The starting design was a 69-residue minibinder that paired its first strand with a strand near the N-terminus of its target, a PEP-CTERM protein-sorting domain-containing protein from Roseibacillus persicicus.

Target sequence: MKFNNIHKVRSLSMRTSLFLAVCSVAGTNMGEGALVSVGGDSLTSSTTVANSVTFDLDGDTNNDLLLAFFGQGNLIGRGLGTASFAGALDAGNFIVTAYDASSGFTIGPATTFGGNDSGTPSFGDFATESSPLGEWAGGEDAYFGFVFQIAGEDHYGYGRLAYNPTETPDTSSLNVSELVYESTPGTAVTVVPEPSAVLLGGLGFFGMLLRRKR

Starting design: DKEVEYIIFLGKIPGEYDSYTVLLRFKDGTEQKITVIVDKKDDILILDEKGNVIKDKDLEKEILKIIKQ

Structure prediction before any mutation:
């Protein structure tokens, strides 16, 4: 097929929308030393309405991460500027890894990154309609990892993405929360496995028994 | 609002989603580079250089018309 790369448009007015950017406020976490908390966001869309959220991780007025809906069940992420997502190539597609806090995970120098806007591919797949399926396909609540640069130095981080696609009604939603990065360059971030809920419940039960002996 | 004079396709990356780099040239002489992502069902995503979605149904229709030639 021969593709003509220049097309004269006879009549097309493109509206220059004043985009009210809802920028996440970059947080400073003074109490824990190294981790910086970034504000999250939420989005609801249908298959006929493309939409996105962006995150300015370090508050420098340049967006670093993009998540976008379009079409039925498609959710992609794009690293803007120096940013990339933790994941792996599969059949030429960059699949963003879904991390589970119950198992623990580390995002750091040994992690594979991709989906940067200058890369090939220039985005990562969170959810896809067909193989290779993104790890959020059909709905998932998991952590994604990322890297970006501050003053030319790598900073590692993660966020929690709850993705909830629906077909009836045709409405998908996402929520990004627990968005953090390590303020110390080159330093990995680690989420340790959570303690068993049975152990914590057991301690509470024994406390109640002790009160009853009075 | 700006009037688009030319839609110039600079490159294509095929895949599960086809990705196009497109340059819009306006009648006032200014230009805007956009990324266009299209799935196999012709669902379309148009992104500006800052990553914001361009929600313009007339532009979407014109770009799809060109891609489907």
């Amino acid at each position: 097929m021969k593709f003509n790369n220049i097309h004269k448009v006879r009549s097309l007015s493109m509206r220059t929308s004043l985009f009210l950017a809802v920028c996440s406020v970059a947080g400073t976490n003074m109490g824990e030393g190294a981790l910086v908390s970034v504000g999250g966001d939420s989005l609801t869309s249908s298959t006929t309405v493309a939409n996105s959220v962006t995150f300015d991780l370090d508050g420098d007025t340049n967006n670093d991460l993009l998540l976008a809906f379009f079409g039925q069940g498609n959710l992609i992420g794009r690293g803007l500027g120096t940013a990339s997502f933790a994941g792996a190539l599969d059949a030429g597609n960059f699949i963003v890894t879904a991390y589970d806090a119950s198992s623990g995970f580390t995002i750091g120098p040994a992690t594979t990154f991709g989906g940067n806007d200058s890369g090939t591919p220039s985005f990562g797949d969170f959810a896809t309609e067909s193989s290779p399926l993104g790890e959020w396909a059909g709905g998932e609540d998991a952590y994604f990892g990322f890297v970006f640069q501050i003053a030319g130095e790598d900073h590692y981080g993660y966020g929690r993405l709850a993705y909830n696609p629906t077909e009836t009604p045709d409405t998908s939603s996402l929520n990004v929360s627990e968005l953090v990065y390590e303020s110390t360059p080159g330093t990995a971030v680690t989420v340790v496995p959570e303690p068993s809920a049975v152990l914590l419940g057991g301690l509470g039960f024994f406390g109640m028994l002790l009160r009853r002996k009075r | 609002d700006k009037e688009v004079e030319y839609i110039i396709f600079l490159g294509k990356i095929p895949g599960e989603y086809d990705s196009y780099t497109v340059l819009l040239r306006f009648k006032d002489g200014t230009e805007q580079k956009i990324t266009v992502i299209v799935d196999k069902k012709d669902d379309i995503l148009i992104l500006d250089e800052k990553g914001n979605v361009i929600k313009d149904k007339d532009l979407e229709k014109e770009i799809l018309k060109i891609i489907k030639q």

Backbone hydrogen bonds joined binder K2, V4, E5, I7 and F9 to the target segment from N5 to M14. Binder L24, F26 and I54 gathered around target M14, while binder Y17, I37 and L45 covered a second surface around target F70. All structures and outcomes were computed rather than measured, with each effect judged by comparing predicted interfaces. Each mutant was made from, and compared with, the best design so far, termed the template.

The first mutant combined F26L and L45A. Binder F26 had rested on target M14, and binder L45 on target A68 and F70. With both changes, the complex was predicted to be less stable. No reliable pose emerged; the smaller side chains may have left hydrophobic surface uncovered, but their effects could not be separated.

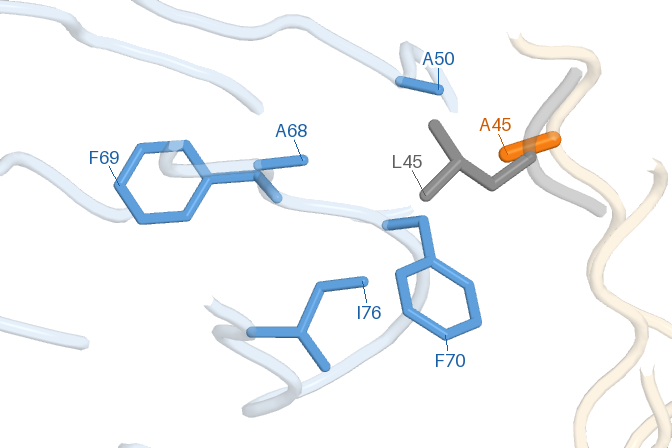
L45A laid onto the template's pose, with the old side chain gray, the new one orange, and target residues including A68 and F70 blue. Each close-up shows one of several predicted models, with close polar atoms joined by dashes; only those that persist from model to model count as bonds in the text.

D1S and D56A altered two binder loops, where D1 had leaned on target R15, and D56 had touched target M14 and hydrogen-bonded to the R15 backbone. The pair appeared detrimental to predicted binding. The mutant could not be placed with confidence, so the loss of two acidic groups near an arginine remained only a possible cause.

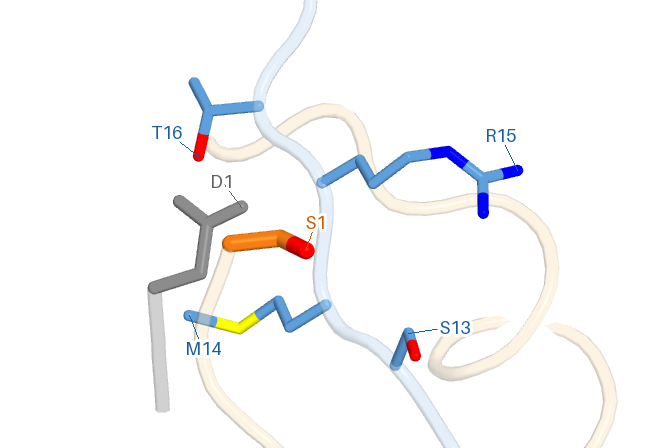
D1S beside target S13, M14, R15 and T16.

F9V changed a first-strand residue that lay against target H7 and shared a backbone hydrogen bond with target N5. With F9V, the predicted affinity fell. The binding mode became uncertain, perhaps because valine was too short to replace the ring's packing.

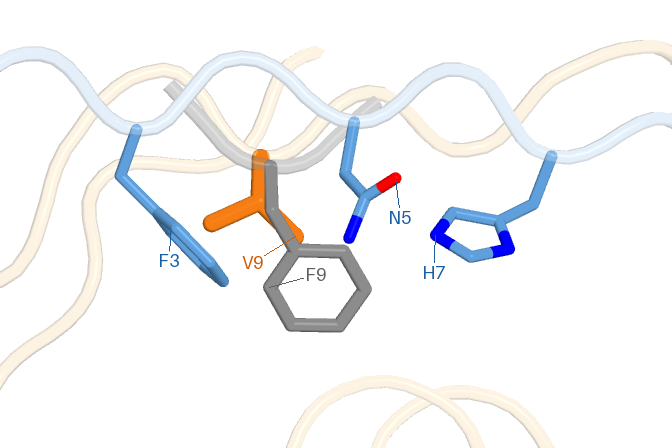
F9V with target F3, N5 and H7.

The next mutant paired Y6Q with D56A. Binder Y6 had lain across target I6 and K8, and binder D56 beside target M14 and R15. The modelled complex was about as stable as before. Q6 kept the K8 contact and A56 only grazed the target, while the salt bridge from binder E5 to target K8 disappeared. Tolerance of D56A here suggested, without proving, that D1S had contributed to the earlier decline.

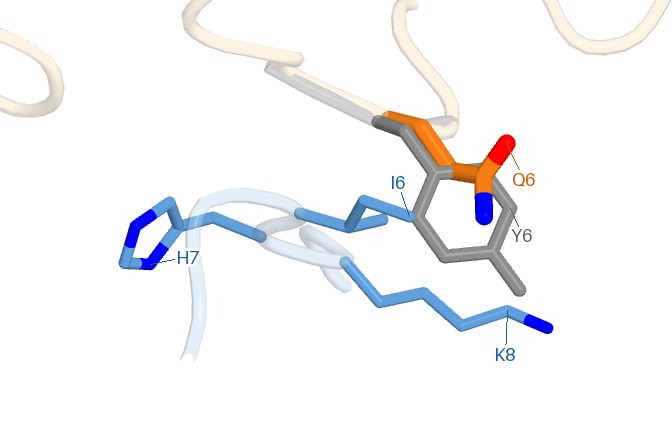
Y6Q alongside target I6, H7 and K8.

K41N replaced a binder loop lysine that formed a salt bridge with target E129. The change appeared inconsequential for predicted binding. The asparagine hydrogen-bonded to the same glutamate, so a neutral polar group seemed sufficient.

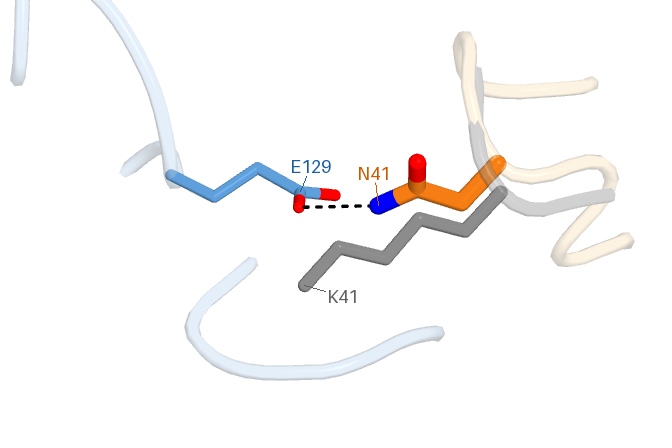
K41N and target E129.

E3D shortened an acidic loop residue that only brushed target L12 and S13. With E3D, the computed affinity stayed about where it was. The aspartate was equally peripheral, and new contacts elsewhere, from binder K55 to target F19 and binder L59 to target M14, brought no evident gain.

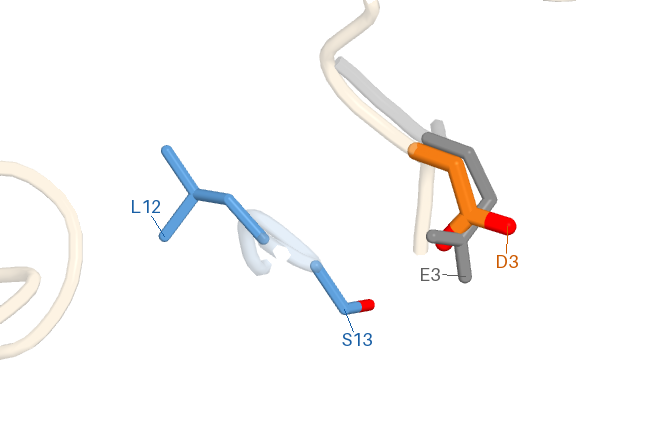
E3D near target L12 and S13.

D43L replaced a fourth-strand aspartate that touched target G71 and lay near the like-charged target E129. The complex was predicted to be more stable, and this mutant became the template. L43 had no steady partner, but binder I44 now met target F70, binder V4 reached target M14, and binder K50 formed a backbone hydrogen bond with target N63. Hydrogen bonds to target N74 and S130 were lost. The gain probably reflected relief of charge repulsion and a resettling of the binder.

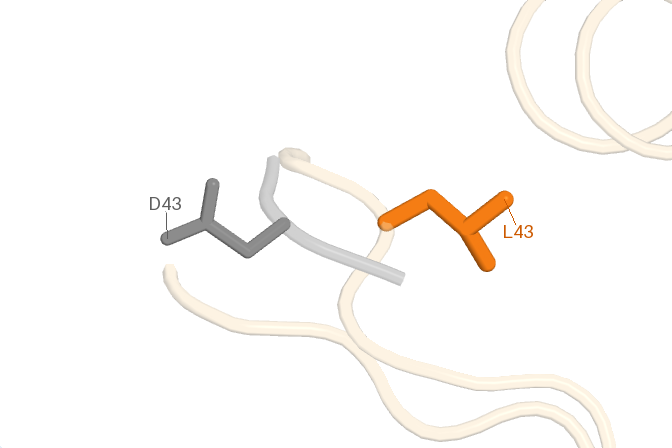
D43L with the earlier binder laid onto the new pose, and no target residue near enough to be drawn.

E16Q and L45I were then introduced together. In the template, the binder's loop residue E16 sat near the acidic target D125, and L45 rested on target L66. The pair appeared highly beneficial to predicted binding and was carried forward, with D43L, as the new template. Q16 only skimmed the target, whereas I45 packed against target A50 and F70. Binder I37 also gained target F70, and binder L43 settled onto target T48 and V49. Removal of another repulsive charge, a better fit of the strand-favoring, β-branched isoleucine, or both could have been responsible.

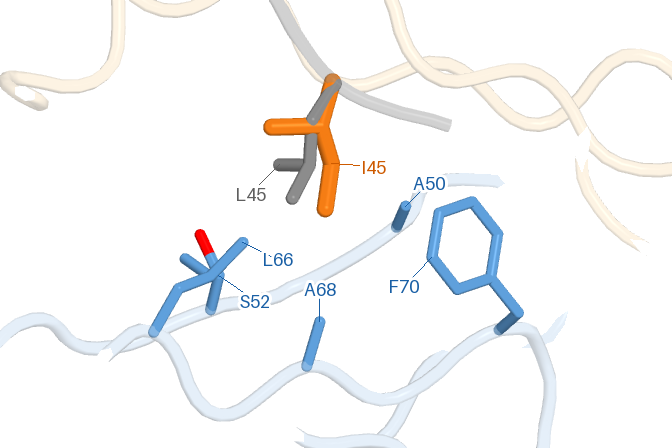
L45I among target A50, S52, L66, A68 and F70.

T35D and V53Y affected two marginal contacts, that of binder T35 with target R78 and that of binder V53 with target F19, S52 and T54. With both changes, the predicted affinity fell sharply. D35 found no steady partner, and Y53 hydrogen-bonded to the backbone of target A50. These contacts did not explain the loss, although aspartate is generally unfavorable within a strand.

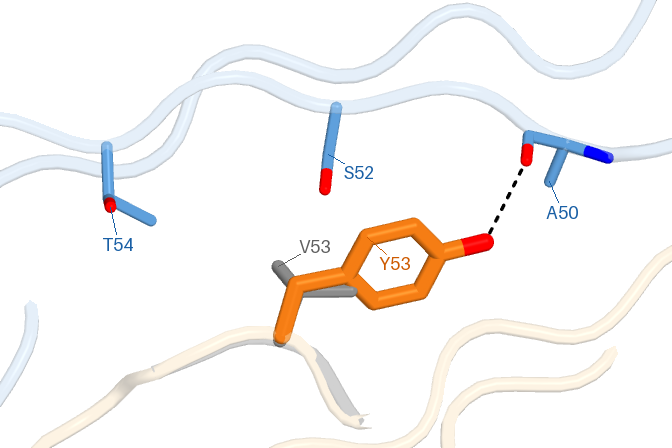
V53Y with target A50, S52 and T54.

I66Y enlarged a residue of the binder's helix that lay against target H7. The complex was expected to be about as stable as before. Tyrosine kept the same contact, suggesting room for either an aliphatic or an aromatic side chain.

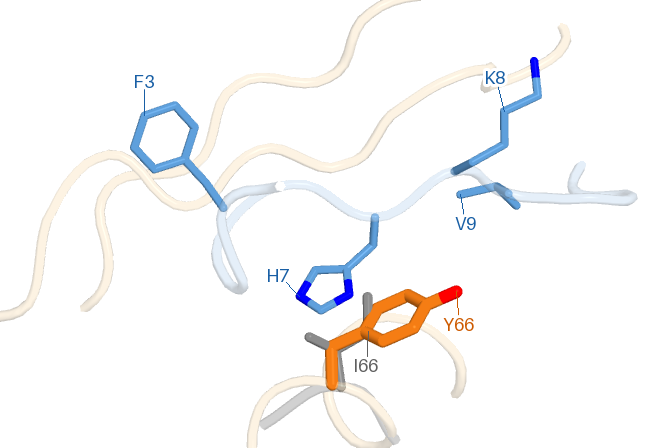
I66Y near target F3, H7, K8 and V9.

I7V trimmed a first-strand residue whose backbone paired with target H7 and whose side chain touched target V9. The change appeared to matter little for modelled binding. Valine lost the side-chain contact but kept the hydrogen bond, which was probably the more important role of this position.

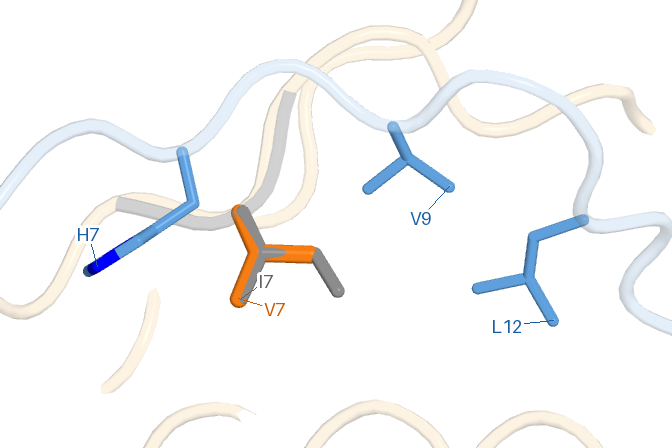
I7V beside target H7, V9 and L12.

The next mutant carried K27L and I45K. Binder K27, in a loop, had scarcely reached target R10, whereas binder I45 had been seated on target A50 and F70. The complex was predicted to be far less stable, and no dependable pose was obtained. A charged lysine on that nonpolar patch was the likeliest cause, although K27L could not be excluded.

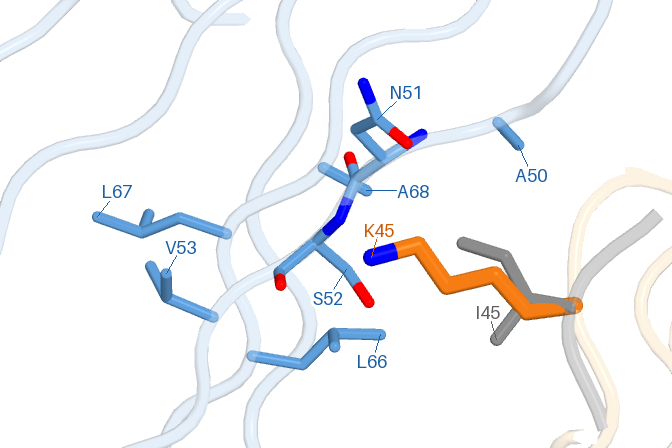
I45K laid onto the template's pose, among target residues including A50, L66 and A68.

K50Y was combined with D56E. The binder's loop residue K50 had hydrogen-bonded to target T61 and, backbone to backbone, to target N63, while binder D56 lay at the fringe of target S13 to R15. The combination appeared strongly detrimental to predicted binding. Y50 kept only the backbone bond, and E56 packed against target M14 and R15. Loss of the T61 bond may have outweighed the added packing.

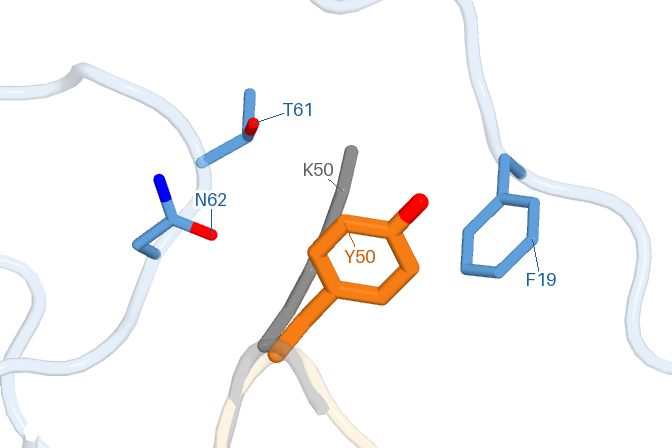
K50Y with target F19, T61 and N62.

E5R and D39E changed the binder's first and third strands. E5 had formed a salt bridge with target K8 and a backbone bond with target V9, and D39 had rested on target F70. With these changes, the computed affinity dropped steeply. No trustworthy pose remained; an arginine facing K8 would plausibly have turned attraction into repulsion, but the longer E39 may also have contributed.

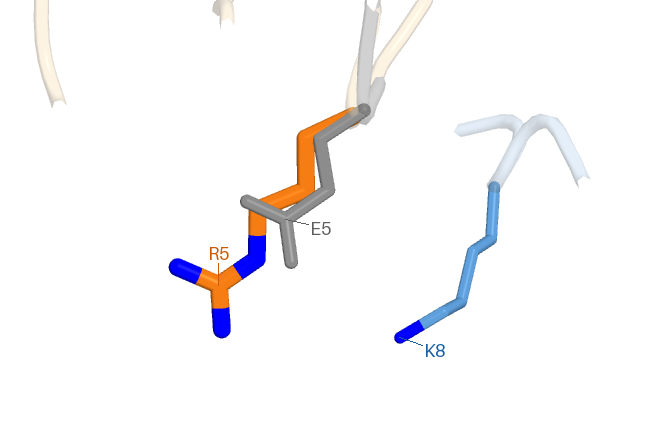
E5R laid onto the template's pose beside target K8.

K50T, made alone, replaced the lysine that bonded to target T61 and N63. The modelled complex was much less stable. Its geometry could not be assigned with confidence, but the result tied a large effect to this one position. Together with the tyrosine mutant, it suggested that the reach or charge of lysine mattered.

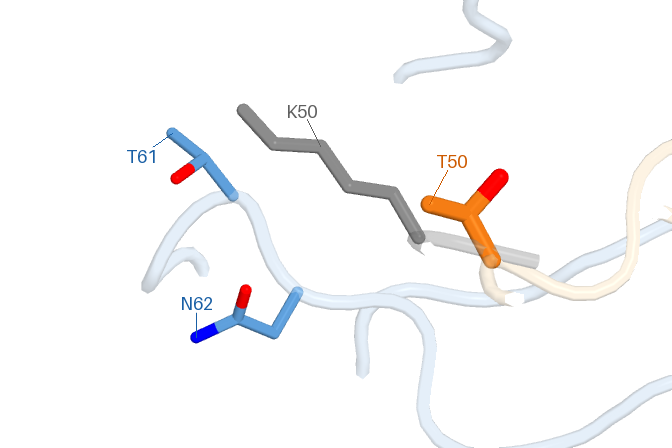
K50T next to target T61 and N62.

F9L replaced the ring that, in this template, touched target F3 and H7 while its backbone paired with target N5. The change appeared neutral for predicted binding. Leucine lost H7 but retained F3 and the backbone bond. It may have supplied reach that valine lacked, although the two were tried on different templates.

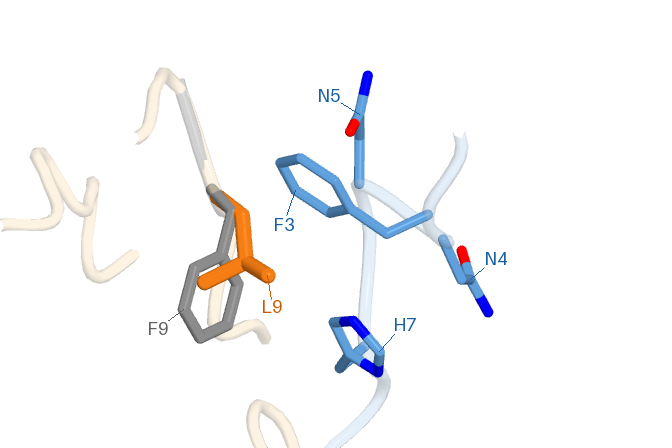
F9L with target F3, N4, N5 and H7.

L59F enlarged a helix residue of the binder that contacted target M14. With L59F, the predicted affinity fell. The ring touched both L12 and M14 of the target, and binder D1 also met M14, but binder F9 lost target F3. The extra bulk may have shifted the binder at the expense of the far end of the paired strand.

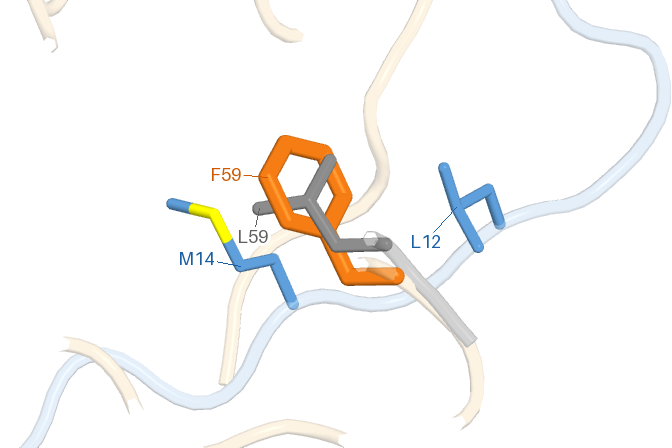
L59F beside target L12 and M14.

Q16I was paired with T30S. Binder Q16 had lightly touched target N74, N93 and F123, and binder T30, in the third strand, had no steady target contact. The complex was predicted to be less stable. I16 grazed only N93, and S30 remained unengaged. The contacts offered no clear explanation, though a polar residue may have suited the loop better.

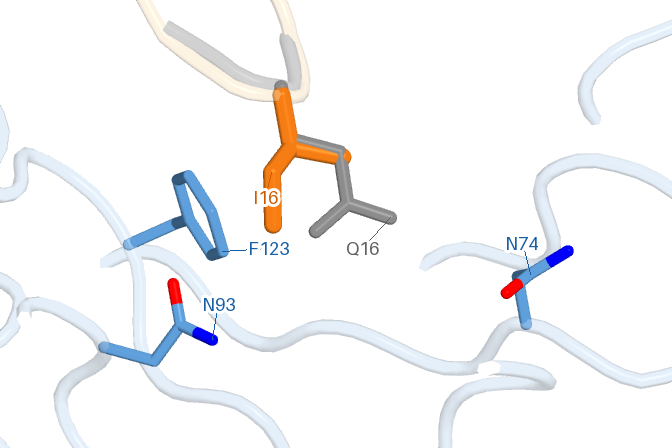
Q16I near target N74, N93 and F123.

The best design overall carried E16Q, D43L and L45I. It was predicted to bind far better than the starting design, and its interface was modelled with confidence.

Final design: DKEVEYIIFLGKIPGQYDSYTVLLRFKDGTEQKITVIVDKKDLIIILDEKGNVIKDKDLEKEILKIIKQ

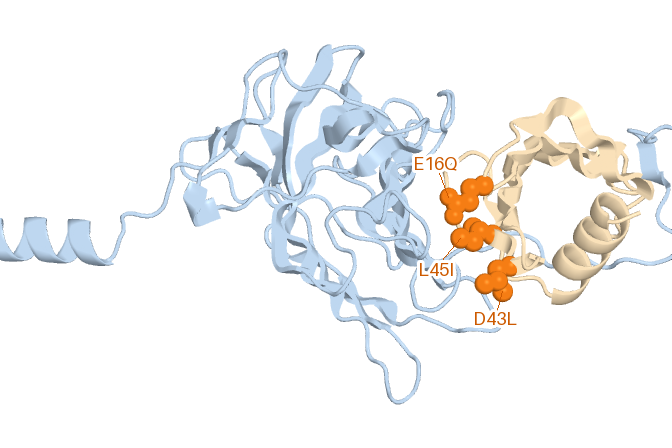
The final complex, with the target pale blue, the binder pale orange, and side chains that differ from the start as orange spheres.

Taken together, the predictions favored a binder that paired its backbone with target N5 to M14 and placed hydrophobic side chains around target F70. Along the paired strand, they favored keeping glutamate at binder position 5 opposite target K8, and phenylalanine or leucine at position 9. On the second surface, the preferred arrangement had binder Y17, I37, L43 and I45 against target F70, with a neutral glutamine at position 16. Lysine was favored at position 50, beside target T61 and N63, and leucine at position 59, which joined binder L24, F26 and I54 around target M14. Binder positions 3, 6, 7, 41 and 66 tolerated the substitutions tried.

The predictions disfavored aspartate at binder position 43 near the acidic target E129, valine at 9, threonine at 50 and phenylalanine at 59. Less directly, because the evidence came from paired changes, they also argued against glutamate or isoleucine at 16, alanine or lysine at 45, a positive charge at 5, and the combination of T35D with V53Y.